# Fitting an antibody to the loops of an iron-sulfur protein

How could an antibody grip a surface made mostly of loops, where exposed backbone needed hydrogen-bond partners and oily side chains sat beside charged ones? That was the problem posed by our target, a 2Fe-2S iron-sulfur cluster binding domain-containing protein from Cyanophyceae.

The target: MKTYQIELLNRSQQVITVAEDQFILDGAEAVGLRLPVGCRYGACVTCAARLIVGEVAQPQAVALKPAQVALGYVLLCVAYPRADCQFEVGLESQKDLYVNPFKGSAGHLSSRIGASDGDSK

The starting antibody Fv: VH: DVQLVESGGGLVQPGGSRKLSCAASGFTFSDYIMHWVRQAPEMGLEWVAYIMQDGYGKYYGDTVKGRFTISRDNPKNTLFLQMTSLRSEDTAMYYCARLNVLEDDIIPALDYWGQGTSVTVSS VL: NIMLTQSPSSLAVSAGERVTMSCKSTQSLLASNYGKHFLAWYQQKPGQSPKLLIYWGSTRYSGVPDRFTGSGSGTDFTLTINSVQPEDLAVYYCHQGSQGTTFGGGTKLEIK

Computed backbone of the complex, before any changes:
């Protein structure tokens, strides 16, 4: 059984060993780590983490859109390792999960046209 | 048409073992997450276990963890529940059911259930 | 640990009446990526296995009569039967798939 080293960069760089036929989340839980978990079958993004280095297989990750996968998101609850990996995990890793399509300009609420909010004072 | 047929129930003594089967037809079995759910007499529904499409991810309710093993044979369209160390509180009707998480038709619920097979644990 | 509490535990109504029953969870069932809730409703008639009625909190499963309506959000959910028929005699269960899987205790519906 082939195994891989999975490093959790934002959990004191803890390294866990996960088998190729084991979900990464299950491997983390087996050593007492408490990471976000929801449905456990790929239909929610609660278990999402950010892959920094490595490779996974996650064919059951039906809740992830292609753009989210391209940003490095992995559903740990249904992801098998395919190489040694480095992850940012936890809710703090999910800040870009819902990318605003208008990001890079003024905030949505502050762009109200014809706004009198500057005049109200 | 979708069918799920459970078998293998019956009378068993405490401490005994029993293997339940669920035969599936009318759909692509390997595309679906499969569940076992049980119902003790006069009681509500209790989730027992589920198994991922490829057979590797297996998850159990707290009351059966360590005693029951879920498995599947995708080429034979069959789901199994191996029960060991049986107790009187395991007496129930055992149902198999499927969960649909197909990418283009997600139904995150148990959309088809079998008729059940009865297990009675008694001296 | 998400628990589901159903109420009432039983009720009896006359055919044609409107019925509501409640399912409350200890945590939100929102699936943020879908904007829907991991809550389903099942009907179990006497001597039969359960059948799916509602999924995603409010979506009727194929073949379910439109008198069955699921509603609610977050932690509070309701199943409504607008004009109860004699064949609706059953126990109704809610079920969550947001964290693991759990069933509510059921609501028994009797027809006078």
């Amino acid at each position: 059984m082939k195994t891989y080293q999975i490093e959790l960069l934002n959990r004191s760089q803890q390294v866990i060993t996960v088998a190729e036929d084991q979900f990464i989340l299950d491997g983390a839980e087996a050593v007492g780590l408490r990471l976000p978990v929801g449905c456990r079958y790929g239909a929610c993004v609660t278990c999402a983490a950010r892959l920094i280095v490595g490779e996974v297989a996650q064919p059951q990750a039906v809740a992830l859109k292609p753009a989210q996968v391209a940003l490095g998101y992995v559903l740990l609850c249904v992801a098998y390792p395919r190489a040694d990996c480095q992850f940012e995990v936890g809710l703090e890793s999910q800040k870009d999960l819902y990318v605003n399509p208008f990001k890079g300009s003024a905030g949505h609420l502050s762009s109200r046209i014809g706004a009198s909010d500057g005049d109200s004072k | 048409d979708v069918q799920l047929v459970e078998s293998g129930g019956g009378l068993v003594q405490p401490g005994g073992s029993r293997k339940l089967s669920c035969a599936a037809s009318g759909f692509t079995f390997s595309d679906y997450i499969m569940h076992w759910v049980r119902q003790a007499p006069e009681m509500g529904l209790e989730w027992v276990a589920y198994i991922m499409q490829d057979g590797y991810g297996k998850y159990y309710g707290d009351t059966v963890k360590g005693r029951f093993t879920i498995s599947r044979d995708n080429p034979k369209n069959t789901l199994f529940l191996q029960m060991t160390s049986l107790r009187s509180e395991d007496t129930a009707m055992y149902y198999c059911a499927r969960l649909n998480v197909l990418e283009d038709d997600i139904i995150p619920a148990l959309d088809y259930w079998g008729q059940g097979t009865s297990v009675t644990v008694s001296s | 640990n998400i628990m589901l509490t159903q109420s009432p535990s039983s009720l009896a109504v006359s055919a044609g009446e409107r019925v509501t029953m409640s399912c409350k969870s200890t945590q939100s069932l929102l699936a943020s990526n879908y904007g829907k809730h991991f809550l389903a409703w099942y009907q179990q008639k006497p001597g039969q296995s359960p059948k799916l009625l509602i999924y995603w909190g409010s979506t009727r499963y194929s073949g379910v009569p439109d008198r069955f309506t699921g509603s609610g959000s977050g932690t509070d959910f309701t199943l409504t039967i607008n004009s109860v028929q004699p064949e609706d005699l059953a126990v109704y269960y809610c079920h969550q798939g947001s964290q693991g899987t759990t069933f509510g205790g059921g609501t028994k519906l009797e027809i006078k």

All structures and binding effects were computed, and none was tested by experiment. Numbering ran sequentially along each chain. I'll label antibody residues heavy or light; the rest belong to the target. Each step changed the best design so far, the template.

## Step 1: heavy E103R

We began in CDR-H3, with heavy E to R at position 103. The glutamate only grazed target V62. With this change, predicted affinity rose.

The arginine rested against V62 and hydrogen-bonded to the L64 backbone, probably because it offered reach and donor groups that glutamate lacked. This became the template.

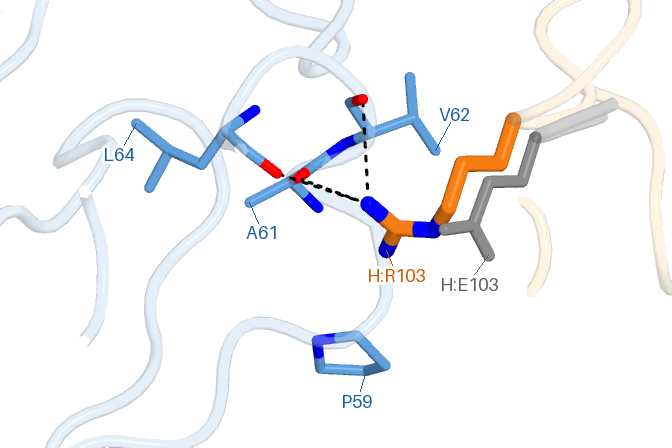
Heavy E103R near target P59, A61, V62 and L64, with the old side chain gray, the new one orange and the target blue. These views use one predicted model apiece and draw its polar contacts as dashes; the text follows the consensus of the predictions, so the two can differ.

## Step 2: heavy Y50N and R103Q, light F38Y

Next came heavy Y to N at position 50, heavy R to Q at 103, and light F to Y at 38. The tyrosine had skimmed C39, R40 and Y41, the arginine held V62 and L64, and the phenylalanine lay against A43 and C44. Against the template, this variant likely lost heavily on binding.

No reliable pose emerged, so contacts could not explain the loss.

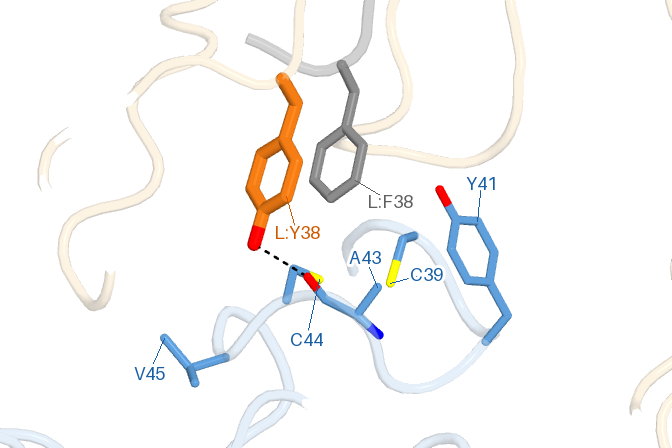
Light F38Y beside target C39, Y41, A43 and C44.

## Step 3: heavy I33S, light F38M

Here we had heavy I to S at position 33, against Y41, and light F to M at 38, against A43 and C44. The pair was worth a look because it impaired predicted binding.

The methionine kept both neighbours and added Y41, but the serine found no lasting partner. Losing isoleucine's nonpolar surface may have outweighed the contacts gained, though neither change was tried alone.

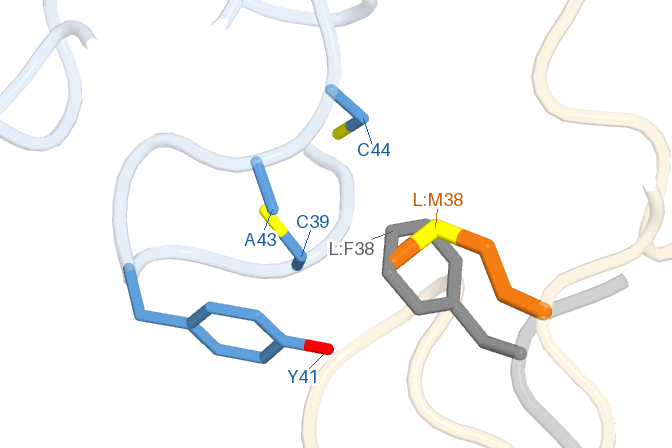
Light F38M among target C39, Y41, A43 and C44.

## Step 4: heavy P108R, light G100A

This step combined heavy P to R at position 108 with light G to A at 100. The old residues just brushed Y41 and G38, respectively. Relative to the template, the pair was likely very detrimental to binding.

The complex could not be placed with confidence. Proline and glycine both shape backbones, so the CDR3 loops may have been disturbed.

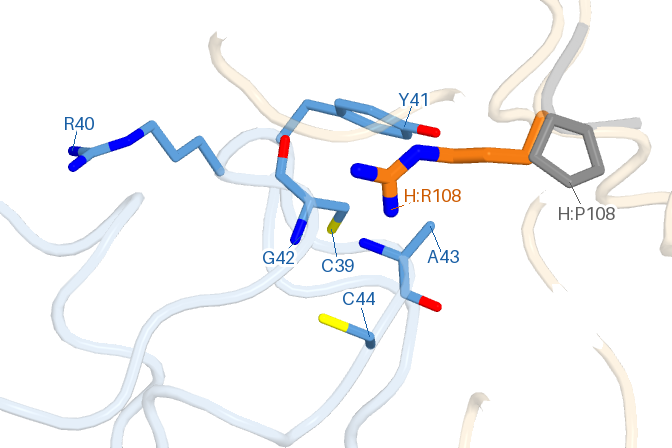
Heavy P108R, laid onto the earlier design's pose, near target C39 through C44.

## Step 5: heavy Y50I

Heavy Y to I at position 50 replaced a CDR-H2 ring at the fringe of C39, R40 and Y41. With it, modelled affinity fell.

The isoleucine made no persistent contact, suggesting that tyrosine's reach was useful even where its touch was faint.

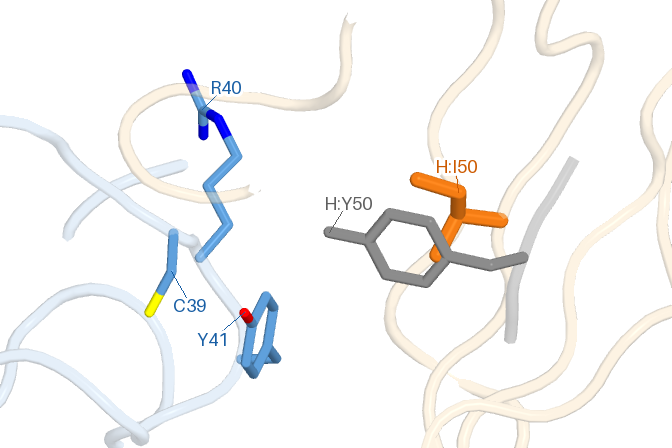
Heavy Y50I beside target C39, R40 and Y41.

## Step 6: heavy I106V, light S98T

Then came heavy I to V at position 106 and light S to T at 98. The isoleucine leaned on V62, while the serine shared a backbone hydrogen bond with C39. Against the template, the pair likely won on binding.

The valine only grazed A43 and V62, but the threonine hydrogen-bonded to the G38 backbone, and neighbouring light Q99 gained bonds to the V37 and G38 backbones. A better-seated CDR-L3 was one plausible reason. Both changes were carried forward.

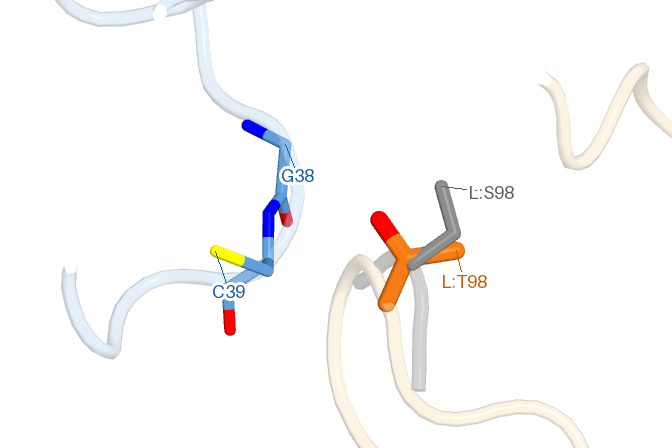
Light S98T beside target G38 and C39.

## Step 7: heavy Y56S

Heavy Y to S at position 56 removed a CDR-H2 ring lying against D21 and Y80. It deserved attention because it weakened computed binding.

The serine touched and hydrogen-bonded to Y80, but the D21 contact vanished, and heavy D54 stopped packing against Y80. Apparently the new bond could not replace a broad aromatic surface.

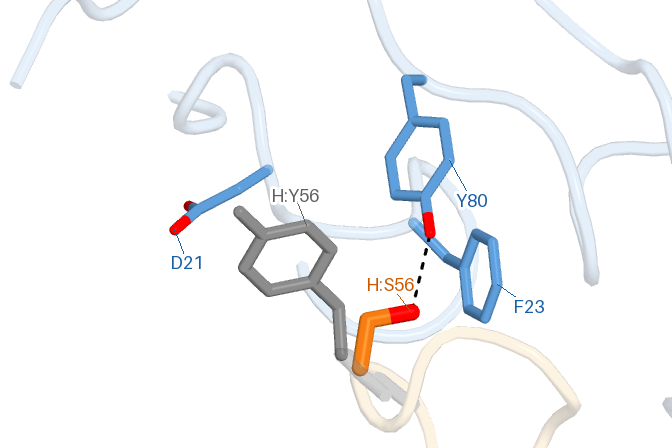
Heavy Y56S near target D21, F23 and Y80.

## Step 8: heavy L99I, V101M and R103E

Within CDR-H3, we had heavy L to I at position 99, V to M at 101, and R to E at 103. The first two had pressed on Y41, the third on V62. The set was likely very harmful to binding.

The isoleucine and methionine still met Y41, the latter adding A43, while the glutamate had no stable partner. Undoing step 1 probably contributed, though the other changes could have too.

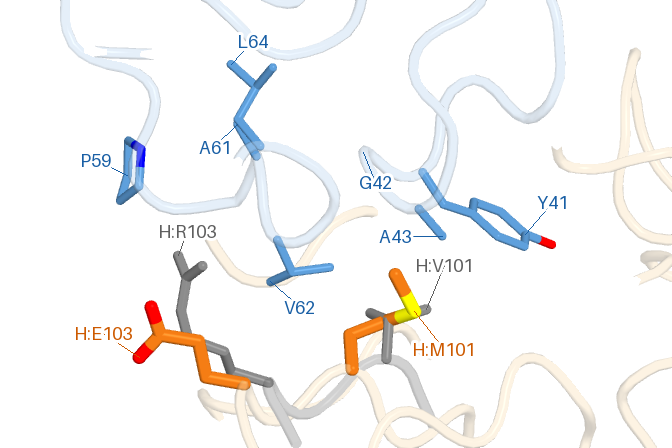
Heavy V101M and R103E near target Y41, A43, V62 and L64.

## Step 9: heavy Q53K and V101I, light T59N

This step brought heavy Q to K at position 53, heavy V to I at 101, and light T to N at 59. The glutamine hydrogen-bonded to Q60, the valine touched Y41, and the threonine had no regular contact. Predicted affinity stayed about where it was.

The lysine held Q60 through its own backbone, the isoleucine added A43 and V62, and the asparagine remained unengaged. Extra contacts brought no evident gain, and the template stood.

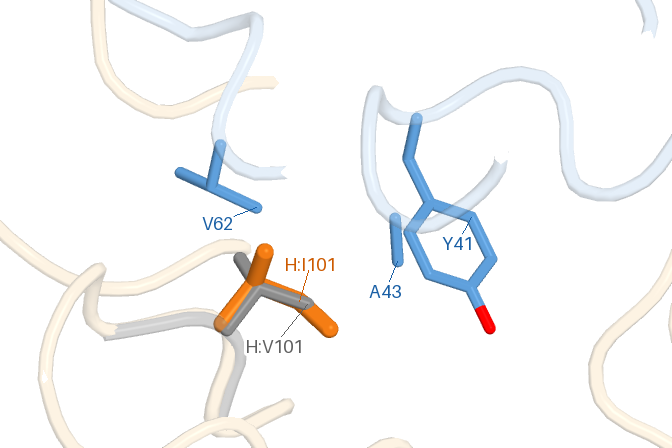
Heavy V101I beside target Y41, A43 and V62.

## Step 10: heavy L99I and V106A

Heavy L to I at position 99, against Y41, returned with heavy V to A at 106, at the edge of A43 and V62. Against the template, the pair likely lost on binding.

The isoleucine kept Y41 and the alanine brushed A43, but the pose shifted. Y41 gained heavy H35 and Y50 and lost heavy M52, while CDR-L1 gave up contacts with target Y98 and C44. That was presumably a poor trade.

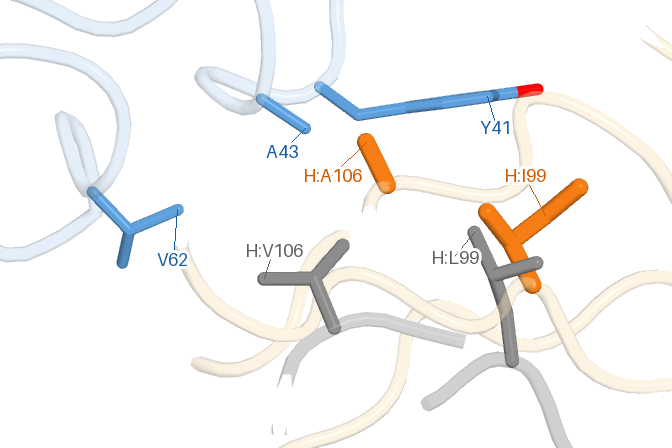
Heavy L99I and V106A near target Y41, A43 and V62.

## Step 11: heavy G57T

Heavy G to T at position 57 added a side chain where CDR-H2 scarcely reached F23. It was worth examining because it severely impaired predicted binding.

There was no dependable pose to inspect. Perhaps the branched threonine lacked room, or the loop needed backbone angles that favour glycine.

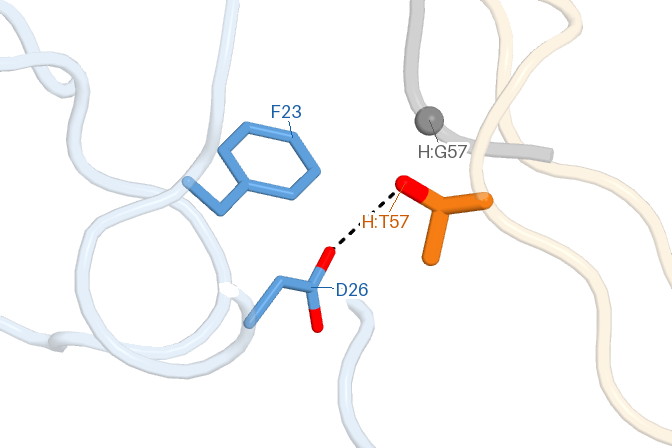
Heavy G57T near target F23 and D26.

## Step 12: heavy Q53K, light Y34T and G97I

Next were heavy Q to K at position 53, light Y to T at 34, and light G to I at 97. The glutamine engaged Q60, the tyrosine skimmed A43, V62 and A63, and the glycine's backbone hydrogen-bonded to Y41. Together, the changes were likely beneficial for binding.

The isoleucine kept that bond and added packing against Y41. The lysine retained Q60, the threonine made no lasting contact, and light S32 switched its hydrogen bond from target Y98 to T46. Fuller burial of Y41 was an attractive explanation, though no variant isolated it. All three changes entered the template.

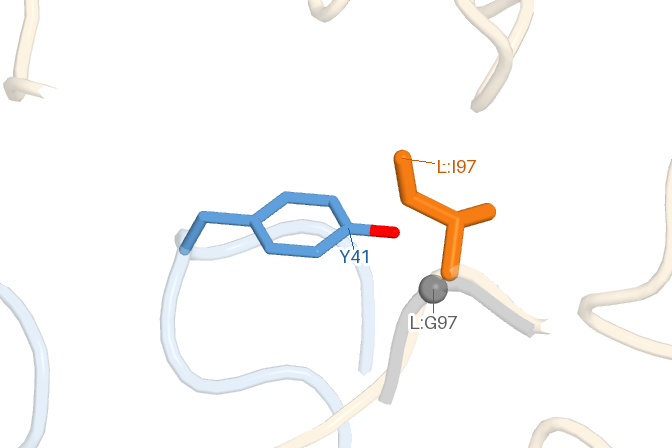
Light G97I beside target Y41.

## Step 13: heavy D54R, light I97F and T98S

Here came heavy D to R at position 54, light I to F at 97, and light T to S at 98. The aspartate hydrogen-bonded to Q60 and Y80, the isoleucine held Y41, and the threonine touched C39. Expected affinity fell sharply.

The arginine formed a salt bridge with D117, but abandoned the aspartate's partners and approached positively charged R82. The phenylalanine met Y41 without the backbone bond, while the serine bonded to the C39 backbone. Repulsion and lost hydrogen bonds may both have hurt.

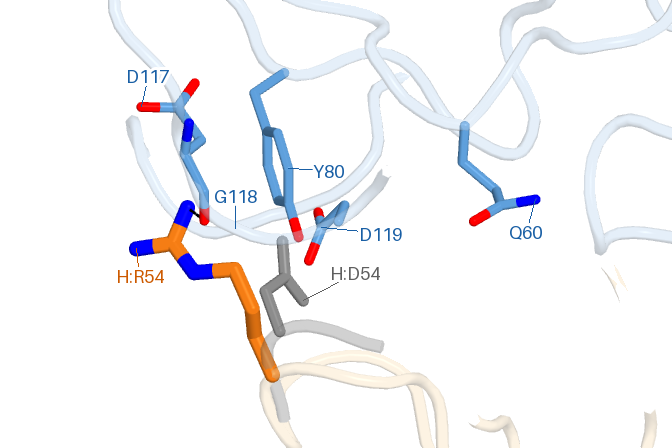
Heavy D54R with target Q60, Y80 and D117.

## Step 14: heavy K53R, Y59R and L99I

This step made heavy K to R at position 53, Y to R at 59, and L to I at 99. The lysine engaged Q60, the tyrosine lay across R40 and hydrogen-bonded to D26, and the leucine met Y41. Against the template, the set likely lost on binding by a wide margin.

Heavy R53 still bonded to Q60 and heavy I99 still touched Y41. Heavy R59 formed a salt bridge with D26 but sat close to R40. That like-charge pairing, along with reshuffled contacts around Y41, plausibly outweighed the bridge.

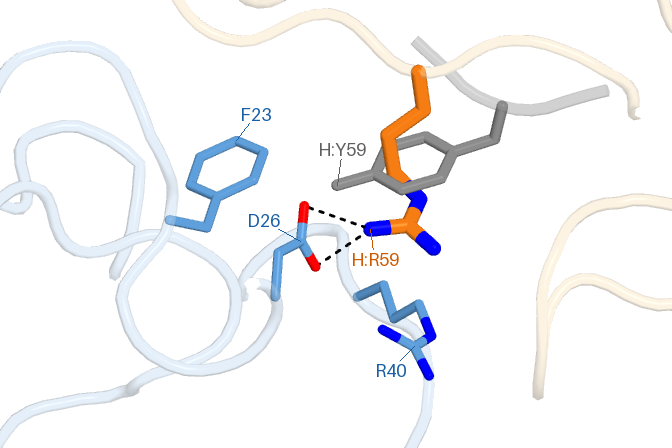
Heavy Y59R among target F23, D26 and R40.

## Step 15: light T98N and Q99V

In CDR-L3, we had light T to N at position 98 and Q to V at 99. The threonine rested on C39, and the glutamine hydrogen-bonded to the V37 and G38 backbones. The pair merited a look because it reduced modelled binding.

The asparagine made a backbone bond with C39, but the valine merely lay against G38. Losing the glutamine's bonds was a likely cost.

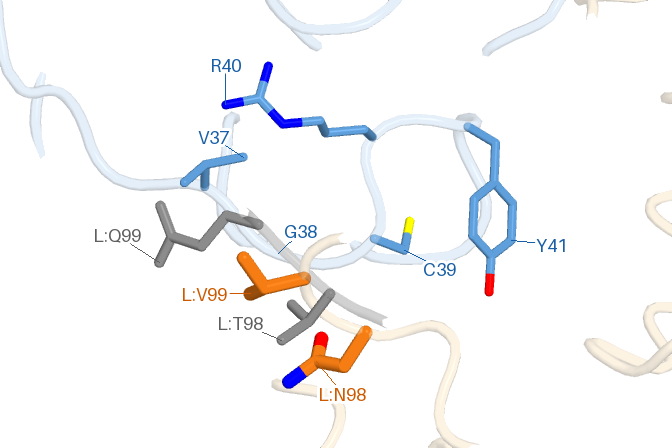
Light T98N and Q99V along target V37 through Y41.

## The design with heavy Q53K, E103R and I106V, light Y34T, G97I and S98T

The best design came from step 12 and included the changes from steps 1 and 6. It was predicted to bind far better than the start, with moderate confidence in its interface.

Its sequence: VH: DVQLVESGGGLVQPGGSRKLSCAASGFTFSDYIMHWVRQAPEMGLEWVAYIMKDGYGKYYGDTVKGRFTISRDNPKNTLFLQMTSLRSEDTAMYYCARLNVLRDDVIPALDYWGQGTSVTVSS VL: NIMLTQSPSSLAVSAGERVTMSCKSTQSLLASNTGKHFLAWYQQKPGQSPKLLIYWGSTRYSGVPDRFTGSGSGTDFTLTINSVQPEDLAVYYCHQITQGTTFGGGTKLEIK

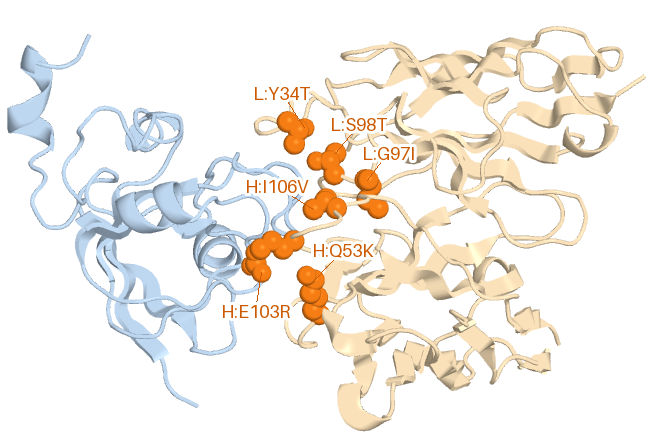
The whole final complex, target pale blue and binder pale orange, with side chains that differ from the start as orange spheres.

So what did this target want? The predictions favoured aliphatic side chains around Y41, from heavy I33, M52, L99 and V101 and light I97, with light F38 covering C39, A43 and C44. They favoured partners for exposed backbone: light Q99, beside light T98, for V37 and G38, light N33 for A43, and heavy R103, which finally bonded to P59. In CDR-H2, they preferred heavy D54 for Q60 and Y80, and tyrosines at heavy 50, 56 and 59.

They disfavoured replacing the rings at heavy 50 and 56 with smaller groups, putting threonine at heavy 57, or leaving glutamate at heavy 103. Less certainly, since these changes came in groups, they argued against isoleucine at heavy 99, against disturbing heavy P108 and light G100, and against arginine at heavy 54 or 59, where each salt bridge came with a like charge nearby.